# Reading a minibinder interface on a DUF5643 protein

The surface this binder covers is a stretch of beta sheet with an exposed strand edge, flanked by loops and dotted with charged and hydrophobic side chains. It belongs to a DUF5643 domain-containing protein from an unclassified Paraclostridium.

Target sequence: MNGEWVFEFKTDRKDLELDTKSLKLNQSFELGKDETITLKEYRTNALGPNIIYDRNIHNKDLVSYDIKLLGKDNLGNDVEFYLINANENKGKLTLSNLEENLDKNATELKLVPYAAKQPNTSGKMSDDFKKIGDAFTINLNELK

The binder has 85 residues and meets this surface mainly through two strands and its second helix.

Starting sequence: SFEEKIEEIIDEAEEEIKEMVKKGASFEDIEEVLLKYKLKAKEEAEKSGVKKLKVKQRFVFEDAKGERLTFNFPFDYKSKSSDNN

Here is the predicted structure of the unmutated complex.
């Protein structure tokens, strides 16, 4: 008897889109002079939440930025979103813990934004995150 | 060694995603591949019996149009060994 493991992510994007809930965001944070990050959308489905942001850059830097949101839900659980991918104008954050979603009973997230400059080449991520804005709240009861 | 196996997983992920970027794959397809390699690393950590594994890898590519793309591979594993006591 042969043992086979078939790990198949069947990504039927229509099914995921039908199950997706979202809410609009409009929190903005400055990365320095003449650069801003604006959170645009919180989306969630069975695979977990994502936060989409736009980055407005008037002067291109040679150095990239990573974004992180750190805080807690209203139940006291730690919550961390990290940047999973970006181009120069847009980025996507997701939860840092593998296979963990938010607590199903959570109704509110209170998060603080951080940024770290990163090299423009592949390699080890810098941990030099600095606070770039005040705490803000996402009300999960507003998901539609 | 366990560390060498994790480095191999990271290297494989980088090479596969590099080719996907060159071919213009969507971010969604690349994210699926990232998840595949995170699960592979989780499986390796479970087989090796380690209590914690943190990976802080960043991939930076230039697409065919010269635009910079960044993909992060942070992976934070903690053993869920059942503490029966």
């Amino acid at each position: 008897m042969n043992g086979e493991w078939v790990f198949e992510f069947k990504t039927d994007r229509k099914d995921l889109e039908l199950d997706t809930k979202s809410l609009k965001l409009n929190q903005s944070f400055e990365l320095g002079k003449d650069e801003t990050i604006t959170l645009k959308e919180y989306r969630t489905n069975a695979l977990g939440p994502n936060i989409i942001y736009d980055r407005n850059i008037h002067n291109k830097d040679l150095v990239s930025y990573d974004i992180k949101l750190l805080g807690k839900d209203n139940l006291g659980n730690d919550v961390e979103f990290y940047l999973i991918n970006a181009n120069e104008n847009k980025g996507k954050l997701t939860l840092s813990n593998l296979e963990e979603n938010l607590d199903k009973n959570a109704t509110e997230l209170k998060l603080v934004p951080y940024a770290a400059k990163q090299p423009n080449t592949s390699g080890k991520m810098s941990d030099d995150f600095k606070k770039i804005g005040d705490a803000f709240t996402i009300n999960l009861n507003e998901l539609k | 060694s366990f560390e060498e196996k994790i480095e191999e997983i990271i290297d494989e992920a980088e090479e596969e995603i590099k080719e996907m970027v060159k071919k213009g794959a969507s971010f969604e397809d690349i994210e699926e591949v990232l998840l595949k390699y995170k699960l592979k690393a989780k499986e390796e950590a479970e087989k090796s019996g380690v209590k914690k594994l943190k990976v802080k890898q960043r991939f930076v590519f230039e697409d065919a149009k010269g635009e910079r793309l960044t993909f992060n591979f942070p992976f934070d594993y903690k053993s869920k060994s059942s503490d029966n006591n």

Every gain, loss and unchanged outcome described here, like every structure, is computed rather than measured. Each round makes replacements in the template, the best design so far.

## 1. E32R

Binder E32, in helix 2, only grazes target F9 and T11. What does reversing its charge do?

Result: The modelled interface is essentially unchanged, and the template stays. R32 merely brushes target L16, so it probably engages too little to matter.

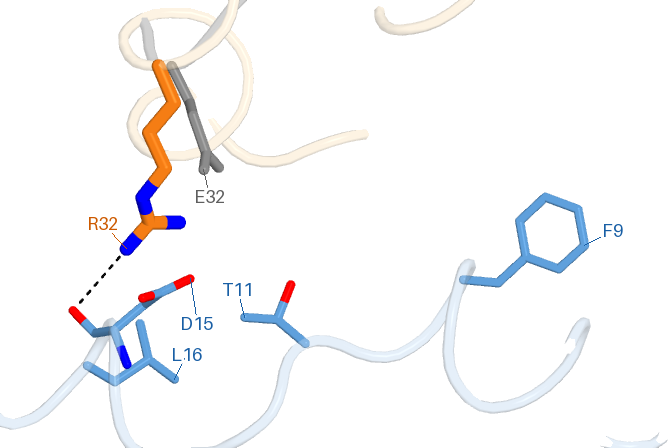
E32R near target F9, T11, D15 and L16, with the old side chain gray, the new one orange and target residues blue. Throughout, dashed lines are the polar contacts of just the one model drawn; the description keeps to bonds found in a majority of the models.

## 2. E32R/F59Y

The same reversal near target F9 and T11 is joined by a replacement in strand 1, where binder F59 lightly touches target S122. Does an added hydroxyl matter?

Result: Again the modelled interface holds level, and neither replacement is kept. R32 has no lasting partner and Y59 still only skims target S122, suggesting that both are peripheral.

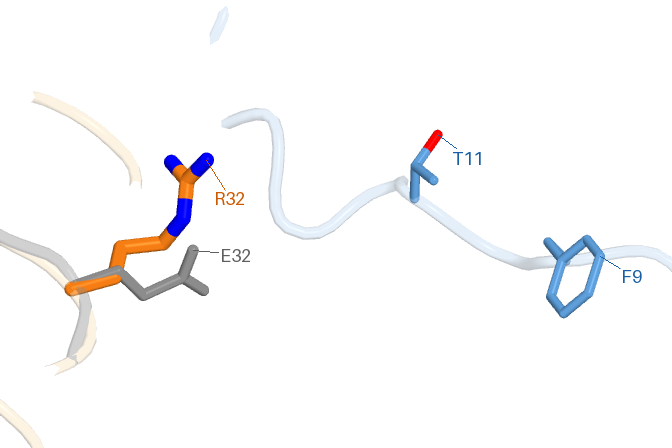
E32R beside target F9 and T11.

## 3. K56R

In strand 1, binder K56 pairs its backbone with target M125 and forms a salt bridge with D127. How does arginine compare?

Result: There is no appreciable change in the modelled interface, so lysine stays. R56 keeps the backbone bond, rests against target Y82 and bridges to E80 instead of D127, apparently an even trade.

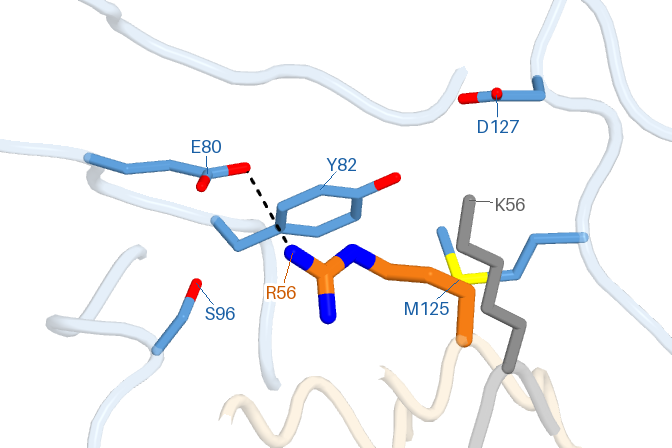
K56R among target E80, Y82, M125 and D127.

## 4. P74V

Binder P74, in strand 2, lies against target Y82. What happens when valine takes its place?

Result: The modelled interface improves, and P74V enters the template. V74 packs against target Y82 and M125, and its backbone hydrogen-bonds to Y82. Valine suits strands and has the backbone NH that proline lacks, which plausibly explains the gain together with the added nonpolar contact.

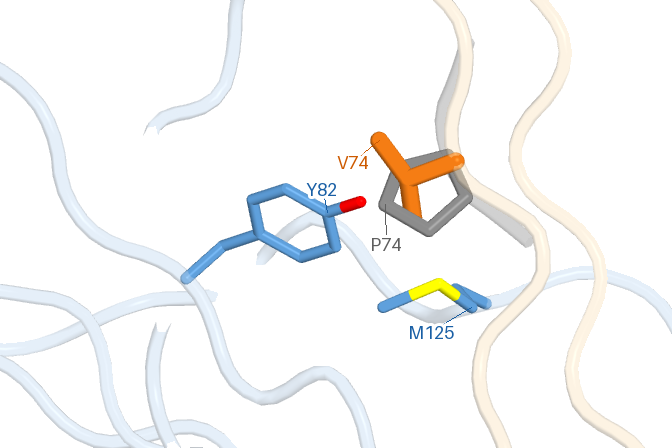
P74V with target Y82 and M125.

## 5. E28R/E67Q/T70Q

Binder E28, in helix 2, touches target R13. In strand 2, binder E67 contacts target N87 and E88, while binder T70 pairs with the backbone of target A86. How do an arginine and two glutamines fare?

Result: The modelled interface deteriorates, and the set is dropped. Q70 adds a hydrogen bond to target D66, but R28 leaves target R13 and Q67 hardly reaches target E88. Repulsion between the two arginines may contribute, though no replacement is isolated.

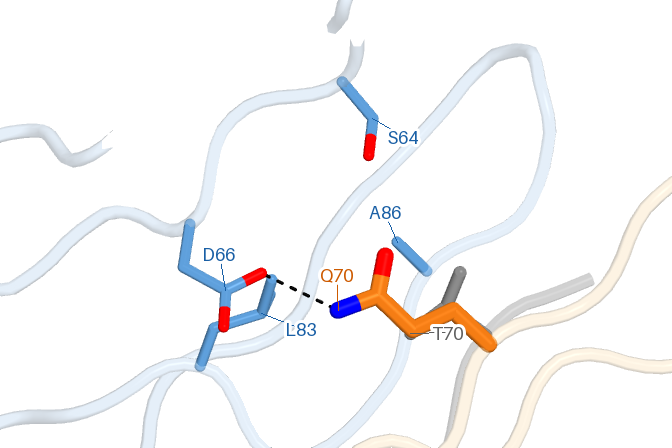
T70Q with target S64, D66, L83 and A86.

## 6. F59V/E67K/V74E

Binder F59 skims target S122, binder E67 sits near the like-charged target E88, and binder V74 rests on target Y82 and M125. What follows from shrinking the first and changing the charges of the others?

Result: A large deterioration of the modelled interface leaves the template as it was. E74 gains a salt bridge with target K68, but lies near the acidic E80 and loses M125. Binder E14 also loses its hydrogen bond to target S122. These costs may outweigh the new bridge.

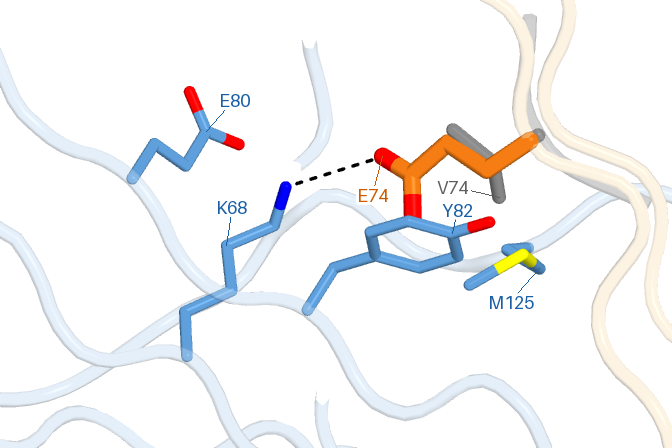
V74E among target K68, E80, Y82 and M125.

## 7. R58S/R68K/N72Y

Binder R58, in strand 1, bridges to target D66 and bonds to S64, P119 and G123. In strand 2, binder R68 bonds to target E88 and N120, and binder N72 to target D66, L83 and I84. What comes of rewriting this polar network?

Result: The modelled interface comes out about even, and nothing is carried forward. Both links to target D66 vanish, but S58 bonds to the target backbone at T121 and G123, and Y72 covers target L83 through N85 and M125. Binder K68 still reaches target N120. Preserved backbone pairing and new contacts may offset the losses.

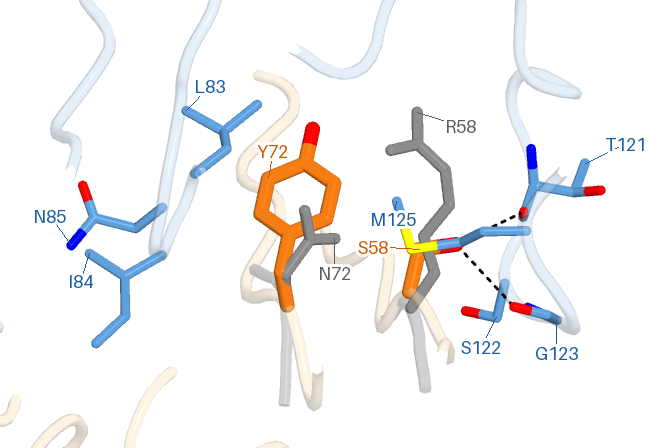
N72Y and R58S with target L83, I84, N85, T121, G123 and M125.

## 8. K38L/K56E/V74R

Binder K38, in helix 2, bonds to target Y82 and touches L98. Binder K56 bridges to target D127, and binder V74 contacts target Y82 and M125. What does redistributing these charges do?

Result: The modelled interface neither gains nor loses appreciably, so the template stands. L38 still meets target L98, E56 pairs with target M125, and R74 lies on target Y82. These surviving contacts may suffice, although several salt bridges disappear.

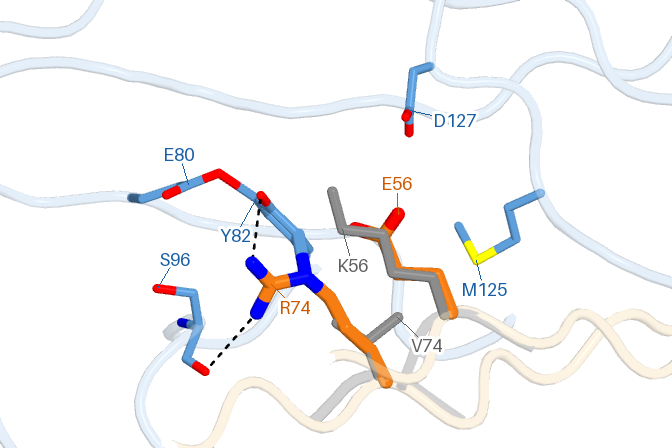
K56E and V74R near target E80, Y82, M125 and D127.

## 9. E28Y/R68K

Binder E28 leans on target R13, while binder R68 hydrogen-bonds to target E88 and N120. How do tyrosine and lysine perform?

Result: This pair makes the modelled interface deteriorate and is discarded. Y28 touches target R13 and L16, while binder K68 loses both hydrogen bonds. Binder F27, L35 and L39 each shed a contact, so a disturbed helix 2 is a possible cause, especially as R68K was tolerated in round 7.

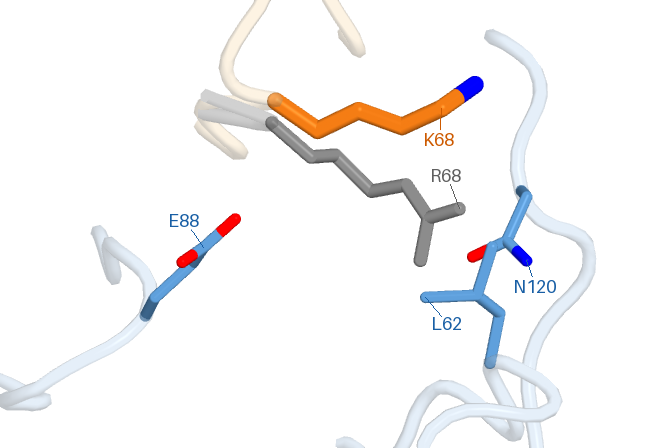
R68K with target L62, E88 and N120.

## 10. L39K/R58P/R68A

Binder L39, in helix 2, contacts target F9 and L98. Binder R58 links target D66 to the loop around G123, and binder R68 reaches target E88 and N120. What do lysine, proline and alanine bring?

Result: The modelled interface deteriorates sharply, and the template is retained. The binder cannot be placed reliably, so there are no new contacts to read. Proline is a reasonable suspect because it restricts the strand and cannot donate a backbone hydrogen bond, but this round cannot separate the three.

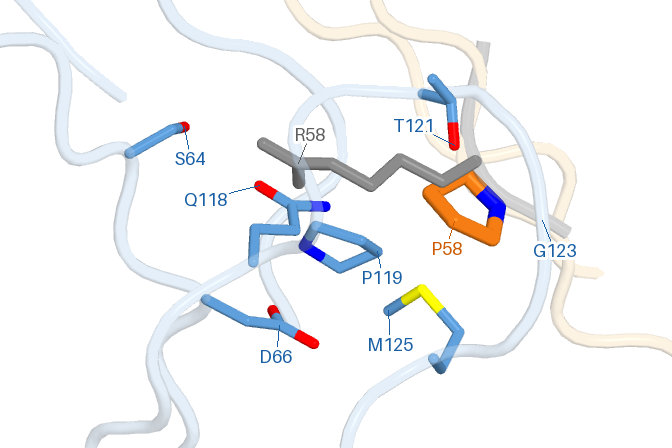
R58P with target S64, D66, Q118, P119 and G123.

## 11. Q57R/E67R

Binder Q57, in strand 1, skirts target G123 through M125, and binder E67 contacts target N87 and E88. What is the effect of two arginines?

Result: Little changes in the modelled interface, and neither is adopted. R57 remains marginal, and R67 only grazes target E88. An opposite charge nearby seems to offer little when no salt bridge forms.

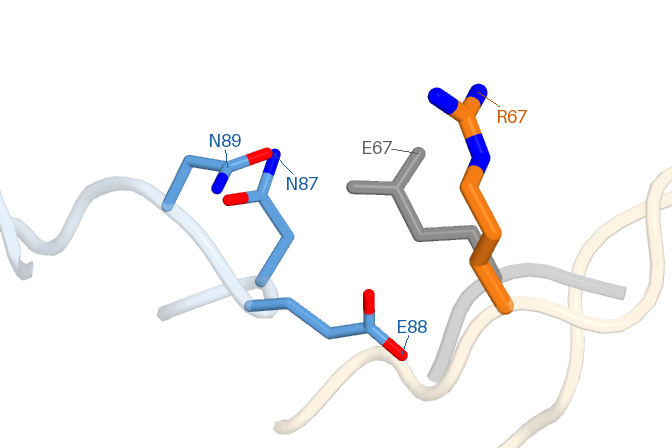
E67R beside target N87, E88 and N89.

## 12. K42R/L69I

Binder K42, in helix 2, touches target L98 and bridges to E99. Binder L69, in strand 2, rests on target N87. Do two conservative replacements register?

Result: Together they improve the modelled interface, and both join the template. R42 keeps the bridge to target E99, I69 only brushes target A86 and N87, and binder E31 gains contact with target I84. The contacts do not clearly explain the gain, though isoleucine's preference for strands may help.

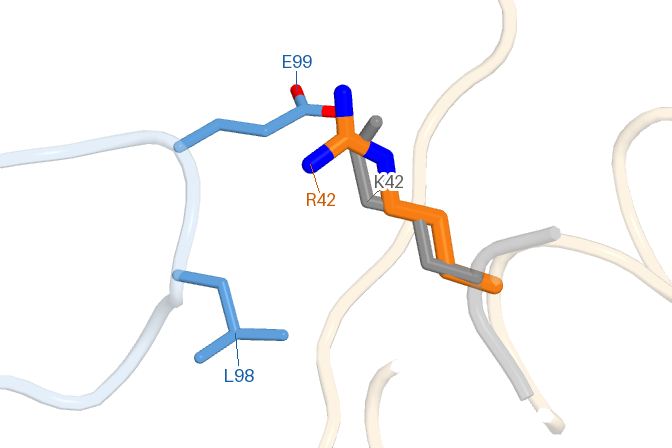
K42R with target L98 and E99.

## 13. E32Q/R58Y/E67S

In this template, binder E32 bridges to target R13, binder R58 bridges to target D66, and binder E67 lies against target E88. What if all three become uncharged?

Result: The modelled interface deteriorates greatly, and the set is rejected. No dependable binding arrangement emerges. Removing two salt bridges while putting a rigid ring into a polar site could be responsible, but the individual effects are unknown.

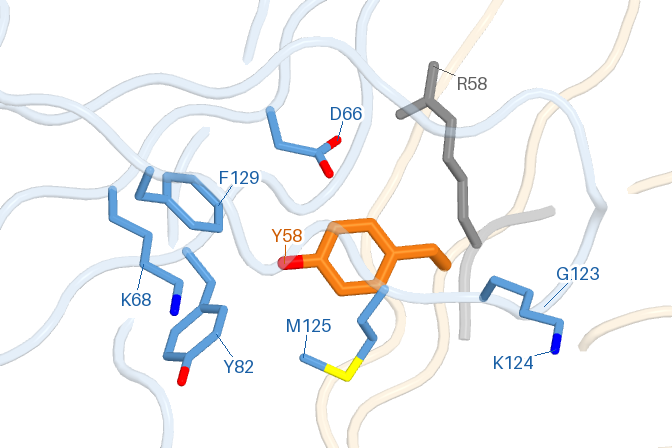
R58Y with target D66, K68, Y82, G123 and M125.

## 14. E14T/E67T

From helix 1, binder E14 hydrogen-bonds to target S122, while binder E67 touches target E88. How does threonine serve at both positions?

Result: The deterioration in the modelled interface is large, so both glutamates stay. T67 still touches target E88, but T14 has no stable contact, and binder K56 loses its backbone bond to target M125. The longer glutamate at 14 may help hold this target loop, although E67T could share the blame.

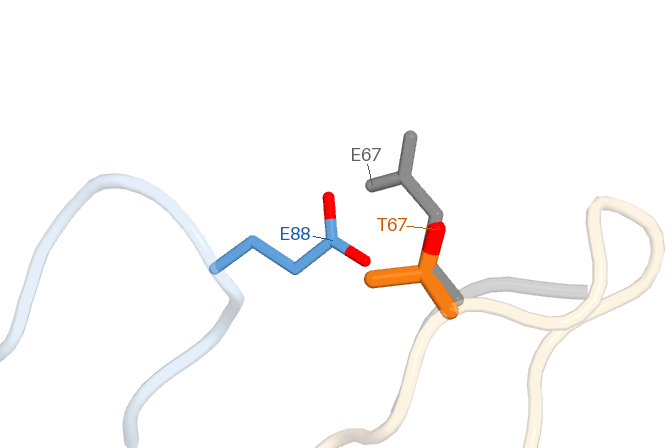
E67T beside target E88.

## 15. K56E/Q57Y/R68I

Binder K56 bridges to target D127 but sits near the positive target K68. Binder Q57 touches target K124, and binder R68 touches target N120. What do an acid, an aromatic ring and a branched side chain do here?

Result: The modelled interface improves, and all three pass into the template. E56 bridges to target K68 and keeps its pairing with M125, despite the nearby E80. Y57 lies over target G123 and K124, and the backbone of I68 bonds to target E88. Turning repulsion into attraction may help, but K56E also appeared in the neutral round 8, so the credit belongs to the combination.

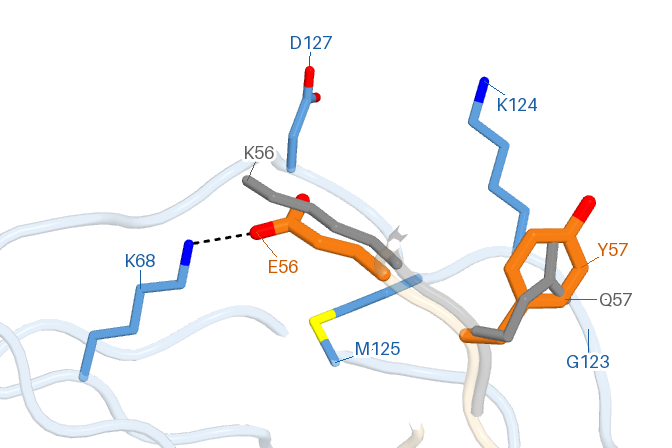
K56E and Q57Y with target K68, G123, K124, M125 and D127.

## 16. Y57I/F71M

Binder Y57 covers target G123 and K124, and binder F71, in strand 2, rests on target N85. What happens when both rings give way to aliphatic side chains?

Result: With this pair the modelled interface deteriorates, and the rings remain. I57 loses target K124, while M71 still meets target N85. Broad aromatic faces may fit these surfaces better, though either replacement could be responsible.

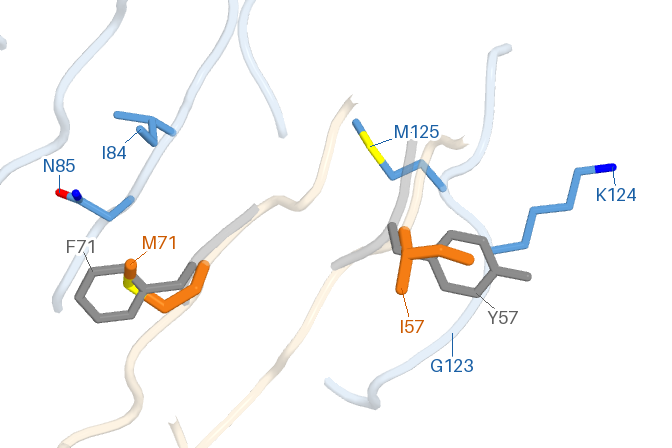
Y57I and F71M with target I84, N85, G123 and K124.

## 17. F27W/F71Y/N72Q

Binder F27, in helix 2, and binder F71 both touch target N85. Binder N72 bonds to target D66 and nestles against Y82, L83, I84 and M125. What does enlarging all three do?

Result: The modelled interface deteriorates, leaving the template unchanged. W27 spreads to target A86, N87, K90 and K92, and Y71 stays on target N85. Q72 keeps its hydrogen bonds but loses packing against target Y82 and I84, and binder R58 loses its bridge to target D66. Those central losses may outweigh the extra contact at the rim.

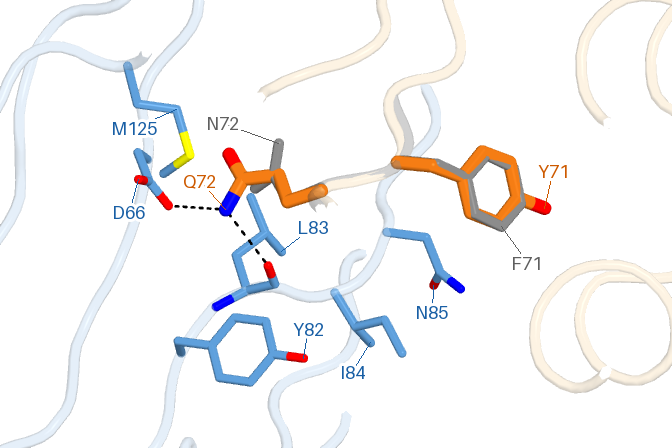
N72Q and F71Y with target D66, Y82, L83, I84 and N85.

## 18. L39K

Binder L39 now lies against target E99. What does a lysine do beside this acid?

Result: The modelled interface stays about level, and leucine is kept. K39 forms a salt bridge with target E99, perhaps a redundant one because binder R42 already supplies a partner. This tolerance suggests that L39K alone does not account for round 10.

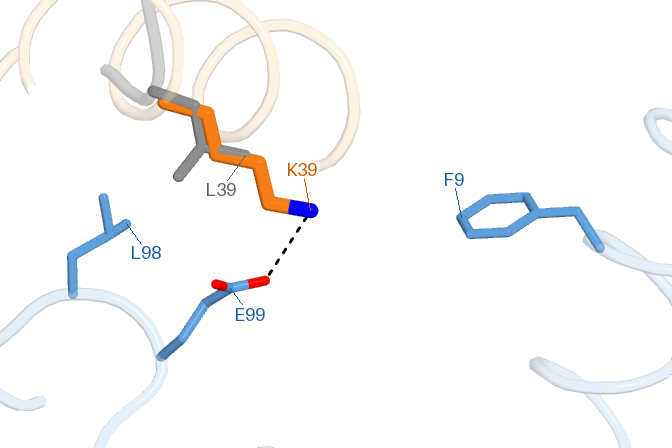
L39K with target F9, L98 and E99.

## What the target asks of a binder

The best design is the template from round 15, carrying K42R/K56E/Q57Y/R68I/L69I/P74V. Its modelled interface is greatly improved over the start and is predicted with confidence.

Final sequence: SFEEKIEEIIDEAEEEIKEMVKKGASFEDIEEVLLKYKLKAREEAEKSGVKKLKVEYRFVFEDAKGEIITFNFVFDYKSKSSDNN

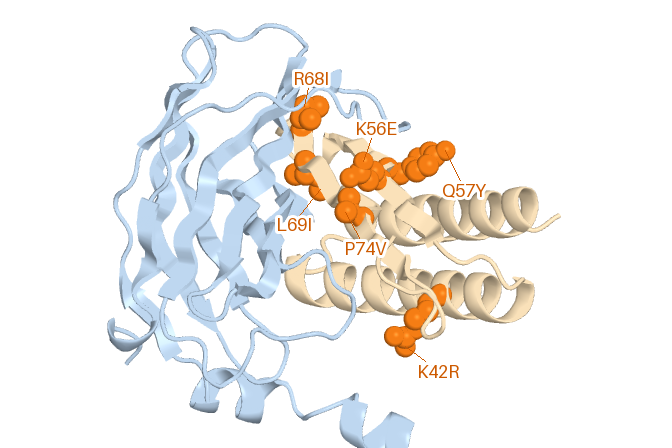
The final complex, with the target pale blue, the binder pale orange and side chains that differ from the start as orange spheres.

The predictions favor two binder strands that pair with the target backbone: positions 56 and 58 with target M125 and G123, and positions 70 and 72 with target A86 and I84. Beta-branched residues appear to suit strand 2. Valine at 74, against target Y82, is the only gain isolated to one replacement, while isoleucines at 68 and 69 arrive in combinations.

Around this framework, the favored binder has R58 and N72 facing target D66, an acid at 56 facing target K68, and arginine at 42 facing target E99. It keeps E14 within reach of target S122, with aromatic rings at 57 over target K124 and at 27 and 71 against target N85.

Combinations that put proline or tyrosine at binder position 58, shorten E14 or place an acid at 74 fare worst, although serine at 58 is tolerated alongside R68K/N72Y. Sets that replace binder E28 or F71 also lose ground. An added salt bridge or a larger side chain does not by itself promise stronger predicted binding, so the predictions favor preserving the backbone pairing and the close packing around it.